Side-chain substitutions in a minibinder against a Mor domain protein

A glutamate bordering a patch of leucine, isoleucine and alanine side chains was the most distinctive residue of the site studied on this betaproteobacterial Mor transcription activator domain-containing protein. Structures and binding effects alike are model predictions and may differ from what experiments would show.

Target sequence: MKLENVTHLLPEAAQTIVRVVGLVGAARLIEQLGGTTFPVALRKSRLGEIRYEMLAEVVGTEAADAMTEHFGGDTLYIPRCTQAMRELMHREIRREFDRLTGDGTSALQAVARLAVKFKLADRTIWRVLKRPDAEAMSVGQTSLF

Starting binder sequence: NNNGATPADMRAVTILLITLLLAAAVIGSGEVGKKEQEAILREVRRLAFDTLDGTKLKEEDKRKIREATRKAKSVDDLISIWFRVKVAMKQ

The two are predicted to dock like this:
Amino acid sequence: MKLENVTHLLPEAAQTIVRVVGLVGAARLIEQLGGTTFPVALRKSRLGEIRYEMLAEVVGTEAADAMTEHFGGDTLYIPRCTQAMRELMHREIRREFDRLTGDGTSALQAVARLAVKFKLADRTIWRVLKRPDAEAMSVGQTSLF
Amino acid sequence: NNNGATPADMRAVTILLITLLLAAAVIGSGEVGKKEQEAILREVRRLAFDTLDGTKLKEEDKRKIREATRKAKSVDDLISIWFRVKVAMKQ
């Protein structure tokens, strides 16, 4: 697994949100509302205005206006991204293990060094190394970010 | 450092982690030109410095993250910074 493949872990919806509201605005939206389905208001009712005001508090008025223009009347899934972040860490652990052992470090010593580096228990490092990349991250996993 | 991160510290660092992931994905898509890539890296750098200044992470960790962020040019660099931040957060 190559590090450049990490871009395939991020849902298309998240990339679209970045284009509409900017990088940091999208990050704030994901942090606050990740894992939810959010109806983007057309702002034609009192409820619609309340939902707009919630959105504006999270991303700012300019970004909220852009989202209303682009997504108004639609329901938008906001990715949580937790699973992609976890998979990214697991992939780096496997890559570093292969590098260390390829350079002559013993498996035991490599696990000890990775446990220190990633601040994880040795048992957790061993569990990550024994599990193929695809099994925990298959389509249909319930936990994203 | 022996403090538990405050909810505000955790939120700010989580936003930085998500921003790094998003930046890596956008640059890695190949759909942005060099000017846009440089703007993304500048925004990430500004956010990282602002975020780190406000947190109680260990100063050695902050120094390493700041240096890596200042030099960042590629998707691999952004992913490396992501790992440094994630590890520093688990103190």
């Amino acid at each position: 697994m190559k590090l450049e493949n990490v871009t395939h872990l991020l849902p298309e919806a998240a990339q679209t949100i970045v284009r509409v509201v900017g990088l940091v605005g999208a990050a704030r939206l994901i942090e606050q509302l990740g894992g939810t389905t959010f109806p983007v208001a057309l702002r034609k009712s009192r409820l619609g205005e309340i939902r707009y005001e919630m959105l504006a508090e999270v991303v700012g008025t300019e970004a909220a206006d852009a989202m209303t223009e682009h997504f108004g009347g639609d329901t938008l899934y906001i990715p949580r991204c937790t699973q992609a972040m976890r998979e990214l860490m697991h992939r780096e652990i496997r890559r570093e293990f292969d590098r260390l052992t390829g350079d002559g470090t013993s498996a035991l010593q490599a696990v000890a060094r990775l446990a220190v580096k990633f601040k994880l228990a040795d048992r957790t490092i061993w569990r990550v190394l024994k599990r193929p990349d695809a099994e925990a991250m298959s389509v249909g996993q319930t936990s994203l970010f | 450092n022996n403090n538990g991160a405050t909810p505000a510290d955790m939120r700010a660092v989580t936003i930085l982690l998500i921003t790094l992931l998003l930046a890596a994905a956008v640059i890695g898509s190949g759909e942005v030109g060099k000017k846009e890539q440089e703007a993304i890296l500048r925004e990430v750098r500004r956010l990282a410095f602002d975020t780190l200044d406000g947190t109680k992470l260990k100063e050695e960790d902050k120094r390493k993250i700041r240096e890596a962020t200042r030099k960042a040019k590629s998707v691999d660099d952004l992913i490396s910074i992501w790992f440094r931040v994630k590890v520093a957060m688990k103190q």

The binder's first helix lay across that glutamate, target Glu31, and the adjoining nonpolar patch, while its fourth helix covered target Leu88, Met89 and Glu92. All substitutions were made in the binder, and each variant was compared with the current lead, initially the starting design.

With phenylalanine in place of Arg11 and isoleucine in place of Gln91, predicted binding went down. In the first helix, Phe11 still touched target Glu31 but could not reproduce arginine's salt bridge, and loop residue 91 lost its marginal contact with target Lys119. Either loss may have contributed.

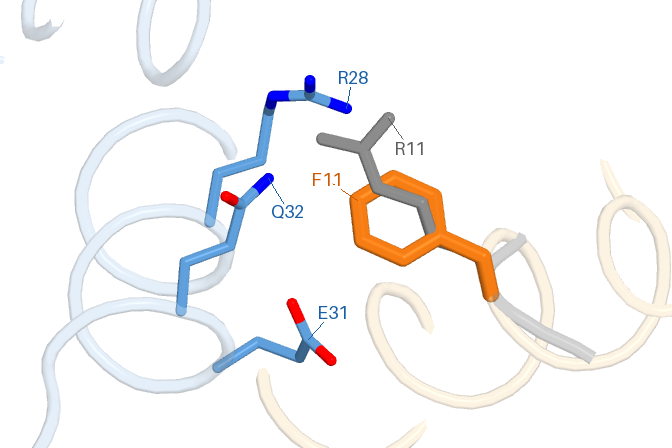
Phenylalanine (orange) in place of Arg11 (gray, from the old binder overlaid on the new pose), near target Arg28, Glu31 and Gln32 (blue). In every panel, a dashed line is a polar contact in that particular model; the discussion ignores those that don't recur across predictions.

The variant with glutamine in place of Leu22 and aspartate in place of Phe83 showed far poorer modelled binding. No reliable pose emerged. Leu22 had nestled among target Val18, Ala26, Ala27 and Ile30, and Phe83 against target Leu88, Met89 and Glu92. Burying polar groups on these largely hydrophobic surfaces was probably costly.

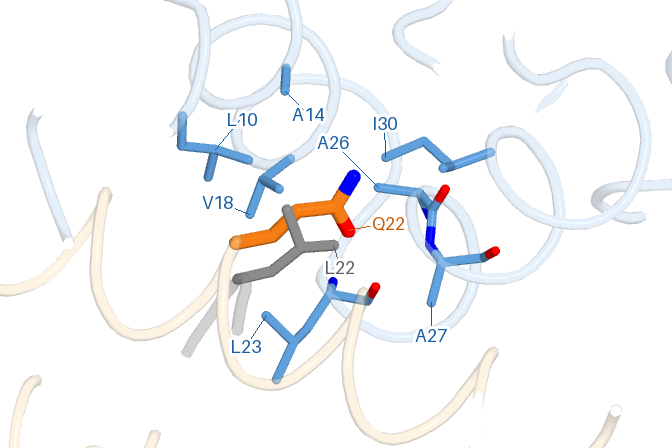
Glutamine in place of Leu22, overlaid on the earlier pose, with target Val18, Ala26, Ala27 and Ile30.

Given leucine in place of Ile18 and tyrosine in place of Phe83, the binder was predicted to bind much worse. Leu18 kept target Ala27, Ile30 and Glu31 but lost Met85. Tyr83 left target Leu88 and Met89 for Lys117 and Phe118, suggesting weaker hydrophobic packing by both helices.

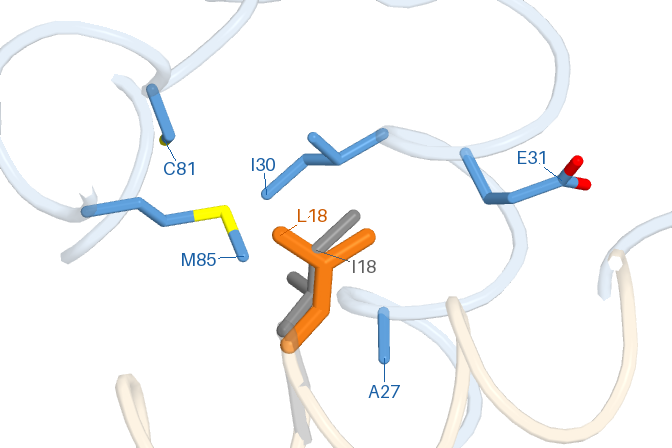
Leucine in place of Ile18, with target Ala27, Ile30, Glu31 and Met85.

Glutamine in place of the binder's own Glu31, with aspartate in place of Glu43, appeared inconsequential for computed binding. The former position, in a loop, had only grazed target Arg19; the latter, in the second helix, had rested on target Val24. Neither replacement held a steady contact, suggesting that these peripheral interactions mattered little.

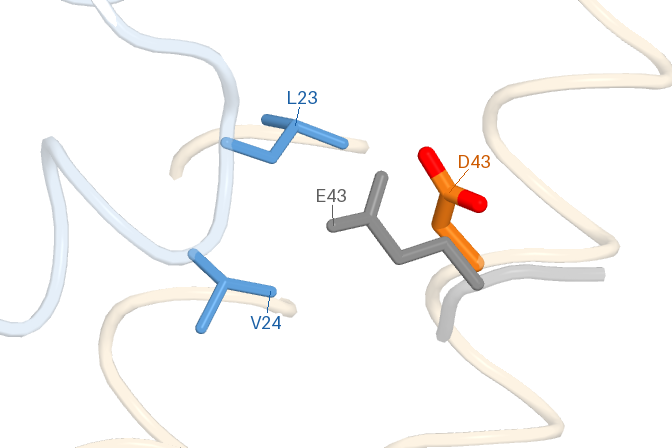
Aspartate in place of Glu43, near target Leu23 and Val24.

Per the model, proline in place of Arg11 and valine in place of Ala23 probably lowered affinity sharply. The complex could not be placed with confidence. Proline removed the charge facing target Glu31 and may have distorted the first helix, while valine added bulk where alanine had met target Leu23.

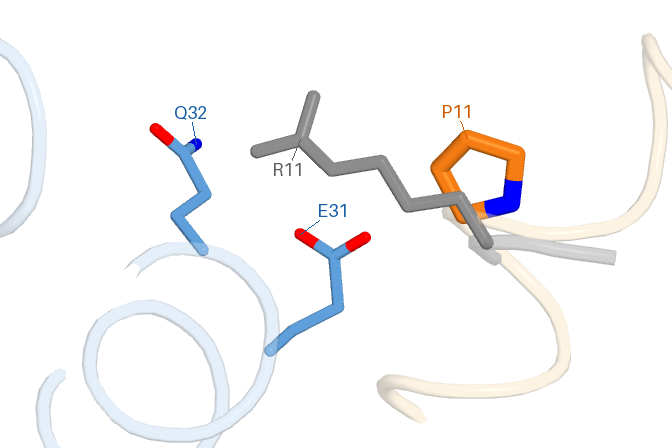
Proline in place of Arg11, with target Glu31 and Gln32.

Tyrosine in place of Arg11 and glutamate in place of Gln91 were likely neutral for predicted binding relative to the current lead. Tyr11 touched target Glu31 without a salt bridge, whereas Glu91 formed one with target Lys119. The new ion pair may have offset the lost one.

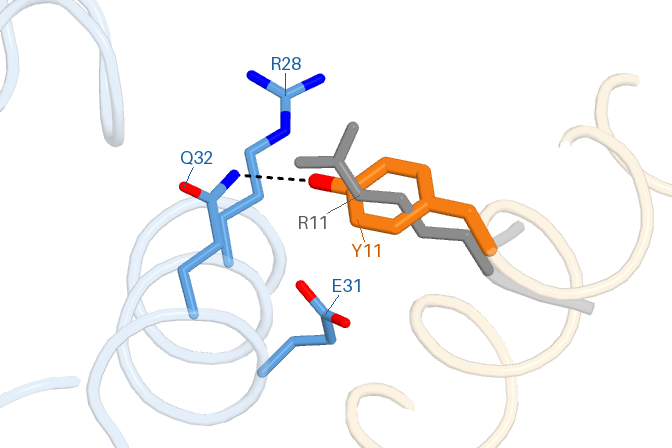
Tyrosine in place of Arg11, with target Arg28, Glu31 and Gln32.

With arginine in place of Leu17 and leucine in place of Phe83, predicted binding stayed about level. Arg17 lay against target Met85, which leucine had only brushed. Leu83 retained target Leu88 and Met89, and target Glu92 now paired with binder Ser80 and Arg84. A smaller hydrophobic residue thus seemed tolerable at 83 in this combination.

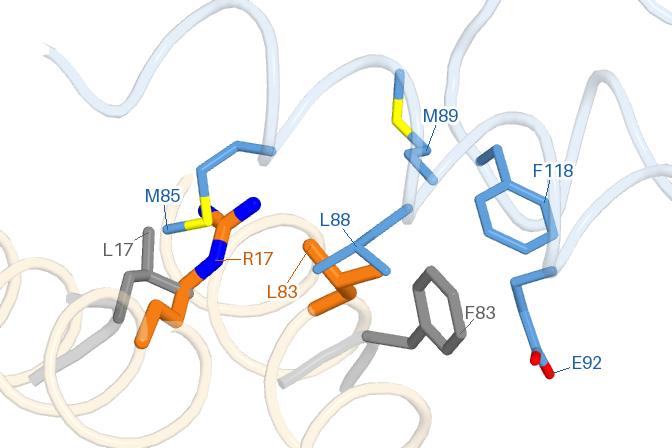
Leucine in place of Phe83 and arginine in place of Leu17, with target Met85, Leu88, Met89 and Glu92.

The variant with tyrosine in place of Phe83 and tryptophan in place of Val87 showed essentially unchanged modelled binding. This time Tyr83 stayed on target Leu88 and hydrogen-bonded to its backbone, perhaps satisfying the added hydroxyl. Further along the fourth helix, Trp87 met target Lys117, where valine had touched Phe118 and Lys119.

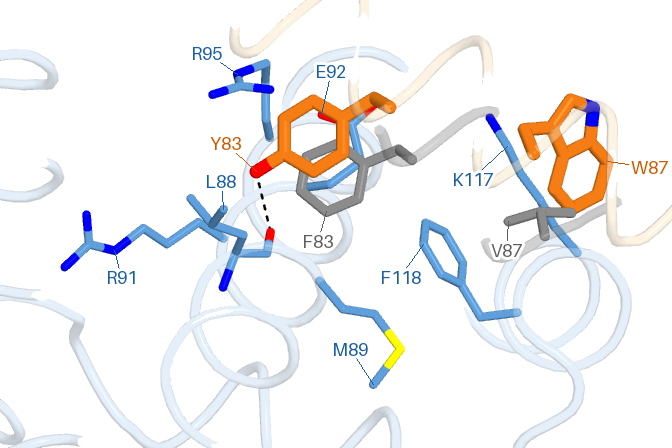
Tyrosine in place of Phe83 and tryptophan in place of Val87, with target Leu88, Glu92, Lys117 and Phe118.

Given leucine in place of Ile18 and valine in place of Ile79, the binder was predicted to bind about as well. Leu18 preserved all of isoleucine's contacts, including target Met85. The shorter Val79, in the fourth helix, kept target Leu88 but lost Leu3. Leu18 and Tyr83 had now each been tolerated in other pairings, so their earlier joint penalty seemed to depend on context.

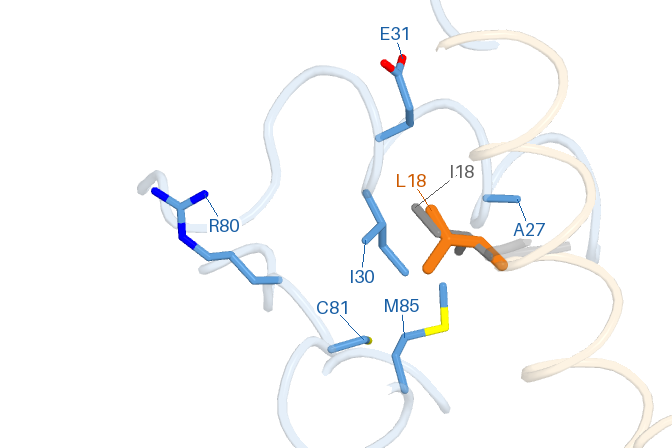
Leucine in place of Ile18, with target Ala27, Ile30, Glu31, Cys81 and Met85.

Glutamate in place of Arg11, with leucine in place of Ile18, appeared detrimental to computed binding. Leu18 again preserved its packing, but Glu11 put a negative charge beside target Glu31. Exchanging attraction for repulsion was the likelier cause.

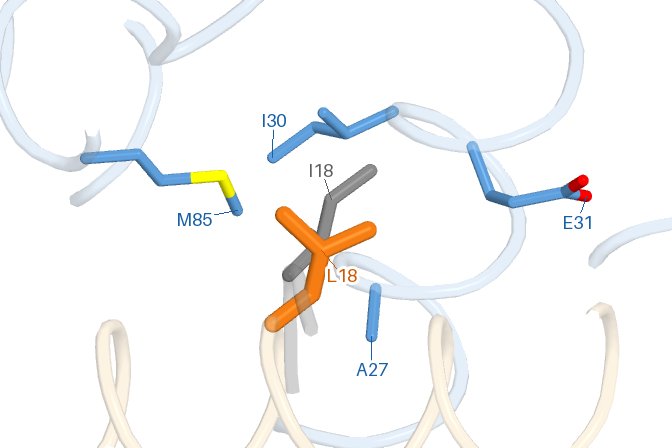
Leucine in place of Ile18, beside target Ala27, Ile30, Glu31 and Met85.

Per the model, valine in place of Ile18 and tryptophan in place of Thr19 probably reduced affinity greatly. No dependable pose was found. Valine may have underfilled the space by target Ile30 and Met85, and tryptophan may have crowded target Leu23, which threonine had touched. Their effects could not be separated.

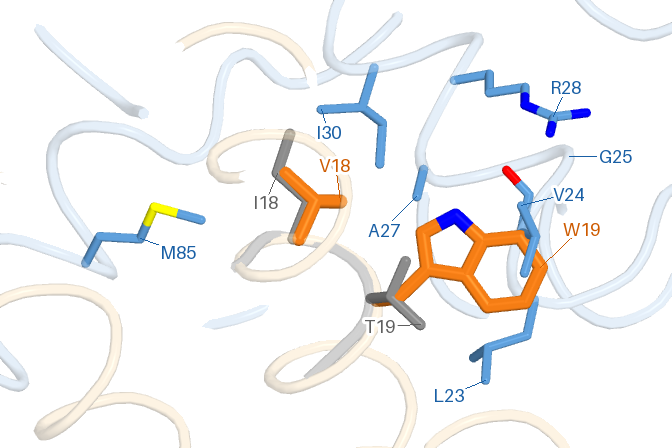
Valine in place of Ile18 and tryptophan in place of Thr19, overlaid on the earlier pose, with target Leu23, Ala27, Ile30 and Met85.

Phenylalanine in place of Ile15 and lysine in place of Leu17 were likely very detrimental to predicted binding relative to the current lead. Phe15 added target Val24 and Ala27 to isoleucine's contacts with Arg28 and Glu31, and Lys17 reached target Met85. However, binder Arg11 and Thr14 both lost target Glu31, so the larger ring may have displaced that end of the helix.

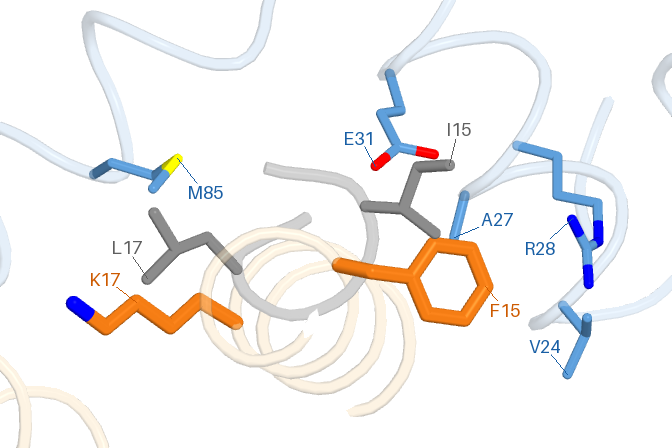
Phenylalanine in place of Ile15 and lysine in place of Leu17, with target Val24, Ala27, Arg28, Glu31 and Met85.

With valine in place of Leu17 and serine in place of Glu43, predicted binding remained much the same. Val17 settled against target Met85, while Ser43 scarcely reached target Val24. New hydrogen bonds to target Thr7, Phe118 and Lys119 brought no evident gain. The starting design was still the current lead.

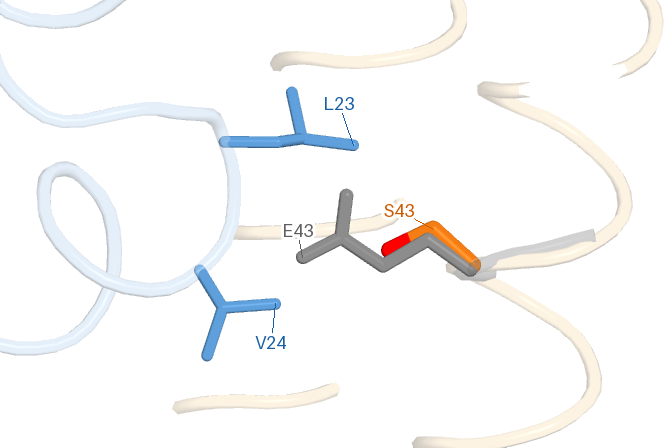
Serine in place of Glu43, near target Leu23 and Val24.

The variant with leucine in place of Ile79 and aspartate in place of Ser80 showed better modelled binding. Leu79 moved from target Leu3 and Leu88 to Met1 and Val6, whose nonpolar surface may have suited its shape. Asp80, like serine, made no steady contact, but its contribution could not be excluded. Both substitutions were carried forward into the current lead.

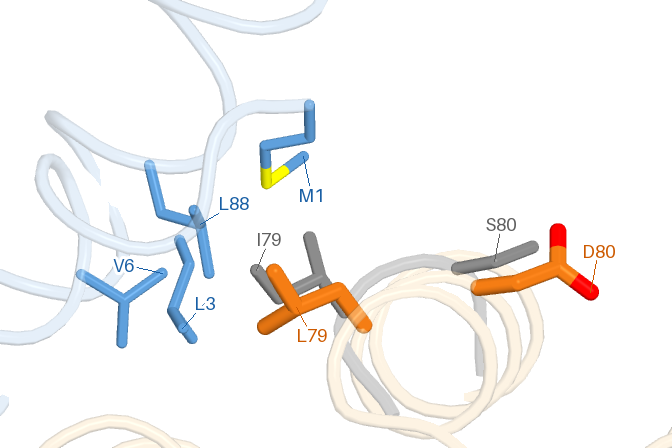
Leucine in place of Ile79 and aspartate in place of Ser80, with target Met1, Leu3, Val6 and Leu88.

Given isoleucine in place of Leu79 and tryptophan in place of Phe83, the binder was predicted to bind worse. Ile79 returned from target Met1 and Val6 to Leu88. Trp83 left target Met89 and Glu92 for Phe118, and binder Lys86, Val87 and Lys90 lost contacts. The indole may have been too bulky, although the reversion could also have contributed. The current lead was retained.

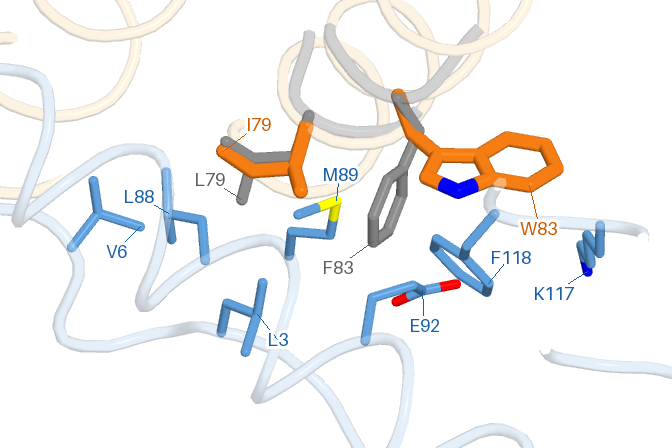
Tryptophan in place of Phe83 and isoleucine in place of Leu79, with target Val6, Leu88, Met89, Glu92 and Phe118.

Leucine in place of Phe49 and aspartate in place of Ala88 appeared beneficial to computed binding. Neither original residue had steadily touched the target; Leu49, in the second helix, still did not, and Asp88, in the fourth, only grazed target Lys117. The pose shifted, bringing binder Ile15, Leu21 and Leu22 onto target Ala27, Ala84 and Leu23, respectively, while other contacts were lost. Direct contacts did not explain the gain. Both substitutions were kept.

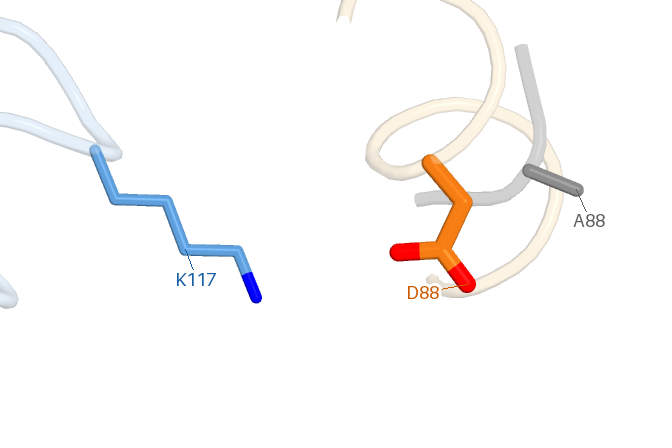
Aspartate in place of Ala88 near target Lys117, with the old binder overlaid on the new pose.

This variant was the best overall, carrying Leu49, Leu79, Asp80 and Asp88. It was predicted to bind far better than the starting design, with a confidently modelled interface in which Leu79 rested on target Leu88 and Asp80 formed salt bridges with target Arg91 and Arg95.

Final binder sequence: NNNGATPADMRAVTILLITLLLAAAVIGSGEVGKKEQEAILREVRRLALDTLDGTKLKEEDKRKIREATRKAKSVDDLLDIWFRVKVDMKQ

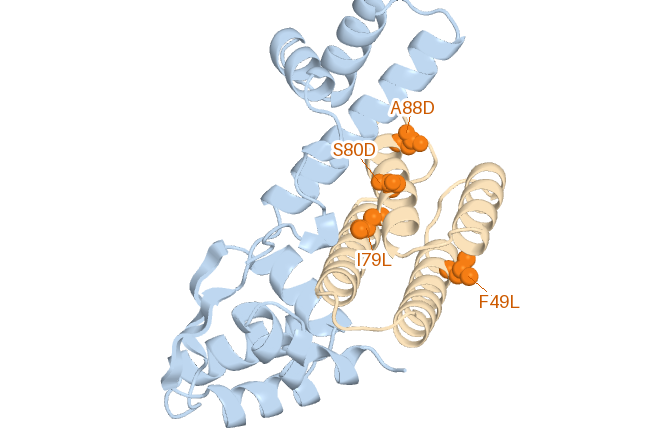
The final complex, with the target pale blue, the binder pale orange and side chains that differ from the start as orange spheres.

Overall, the predictions favored medium-sized aliphatic side chains at binder positions 15, 18, 21 and 22, covering the surface around target Leu23, Ala27, Ile30 and Met85. On the fourth helix they favored leucine at 79 and phenylalanine at 83 over target Leu88 and Met89, with leucine or tyrosine sometimes tolerated at 83. Charges suited the rim: in the best model, binder Arg11 lay by target Glu31, Asp76 and Asp80 by target Arg91, and Arg84 by target Glu92 and Glu96. Positions 17 and 43 were comparatively permissive. Since substitutions came in pairs, the features to avoid remained inferences: an acid or proline at 11, a strongly polar group at 22 or 83, and extra bulk at 15, 19 or 23, or tryptophan at 83.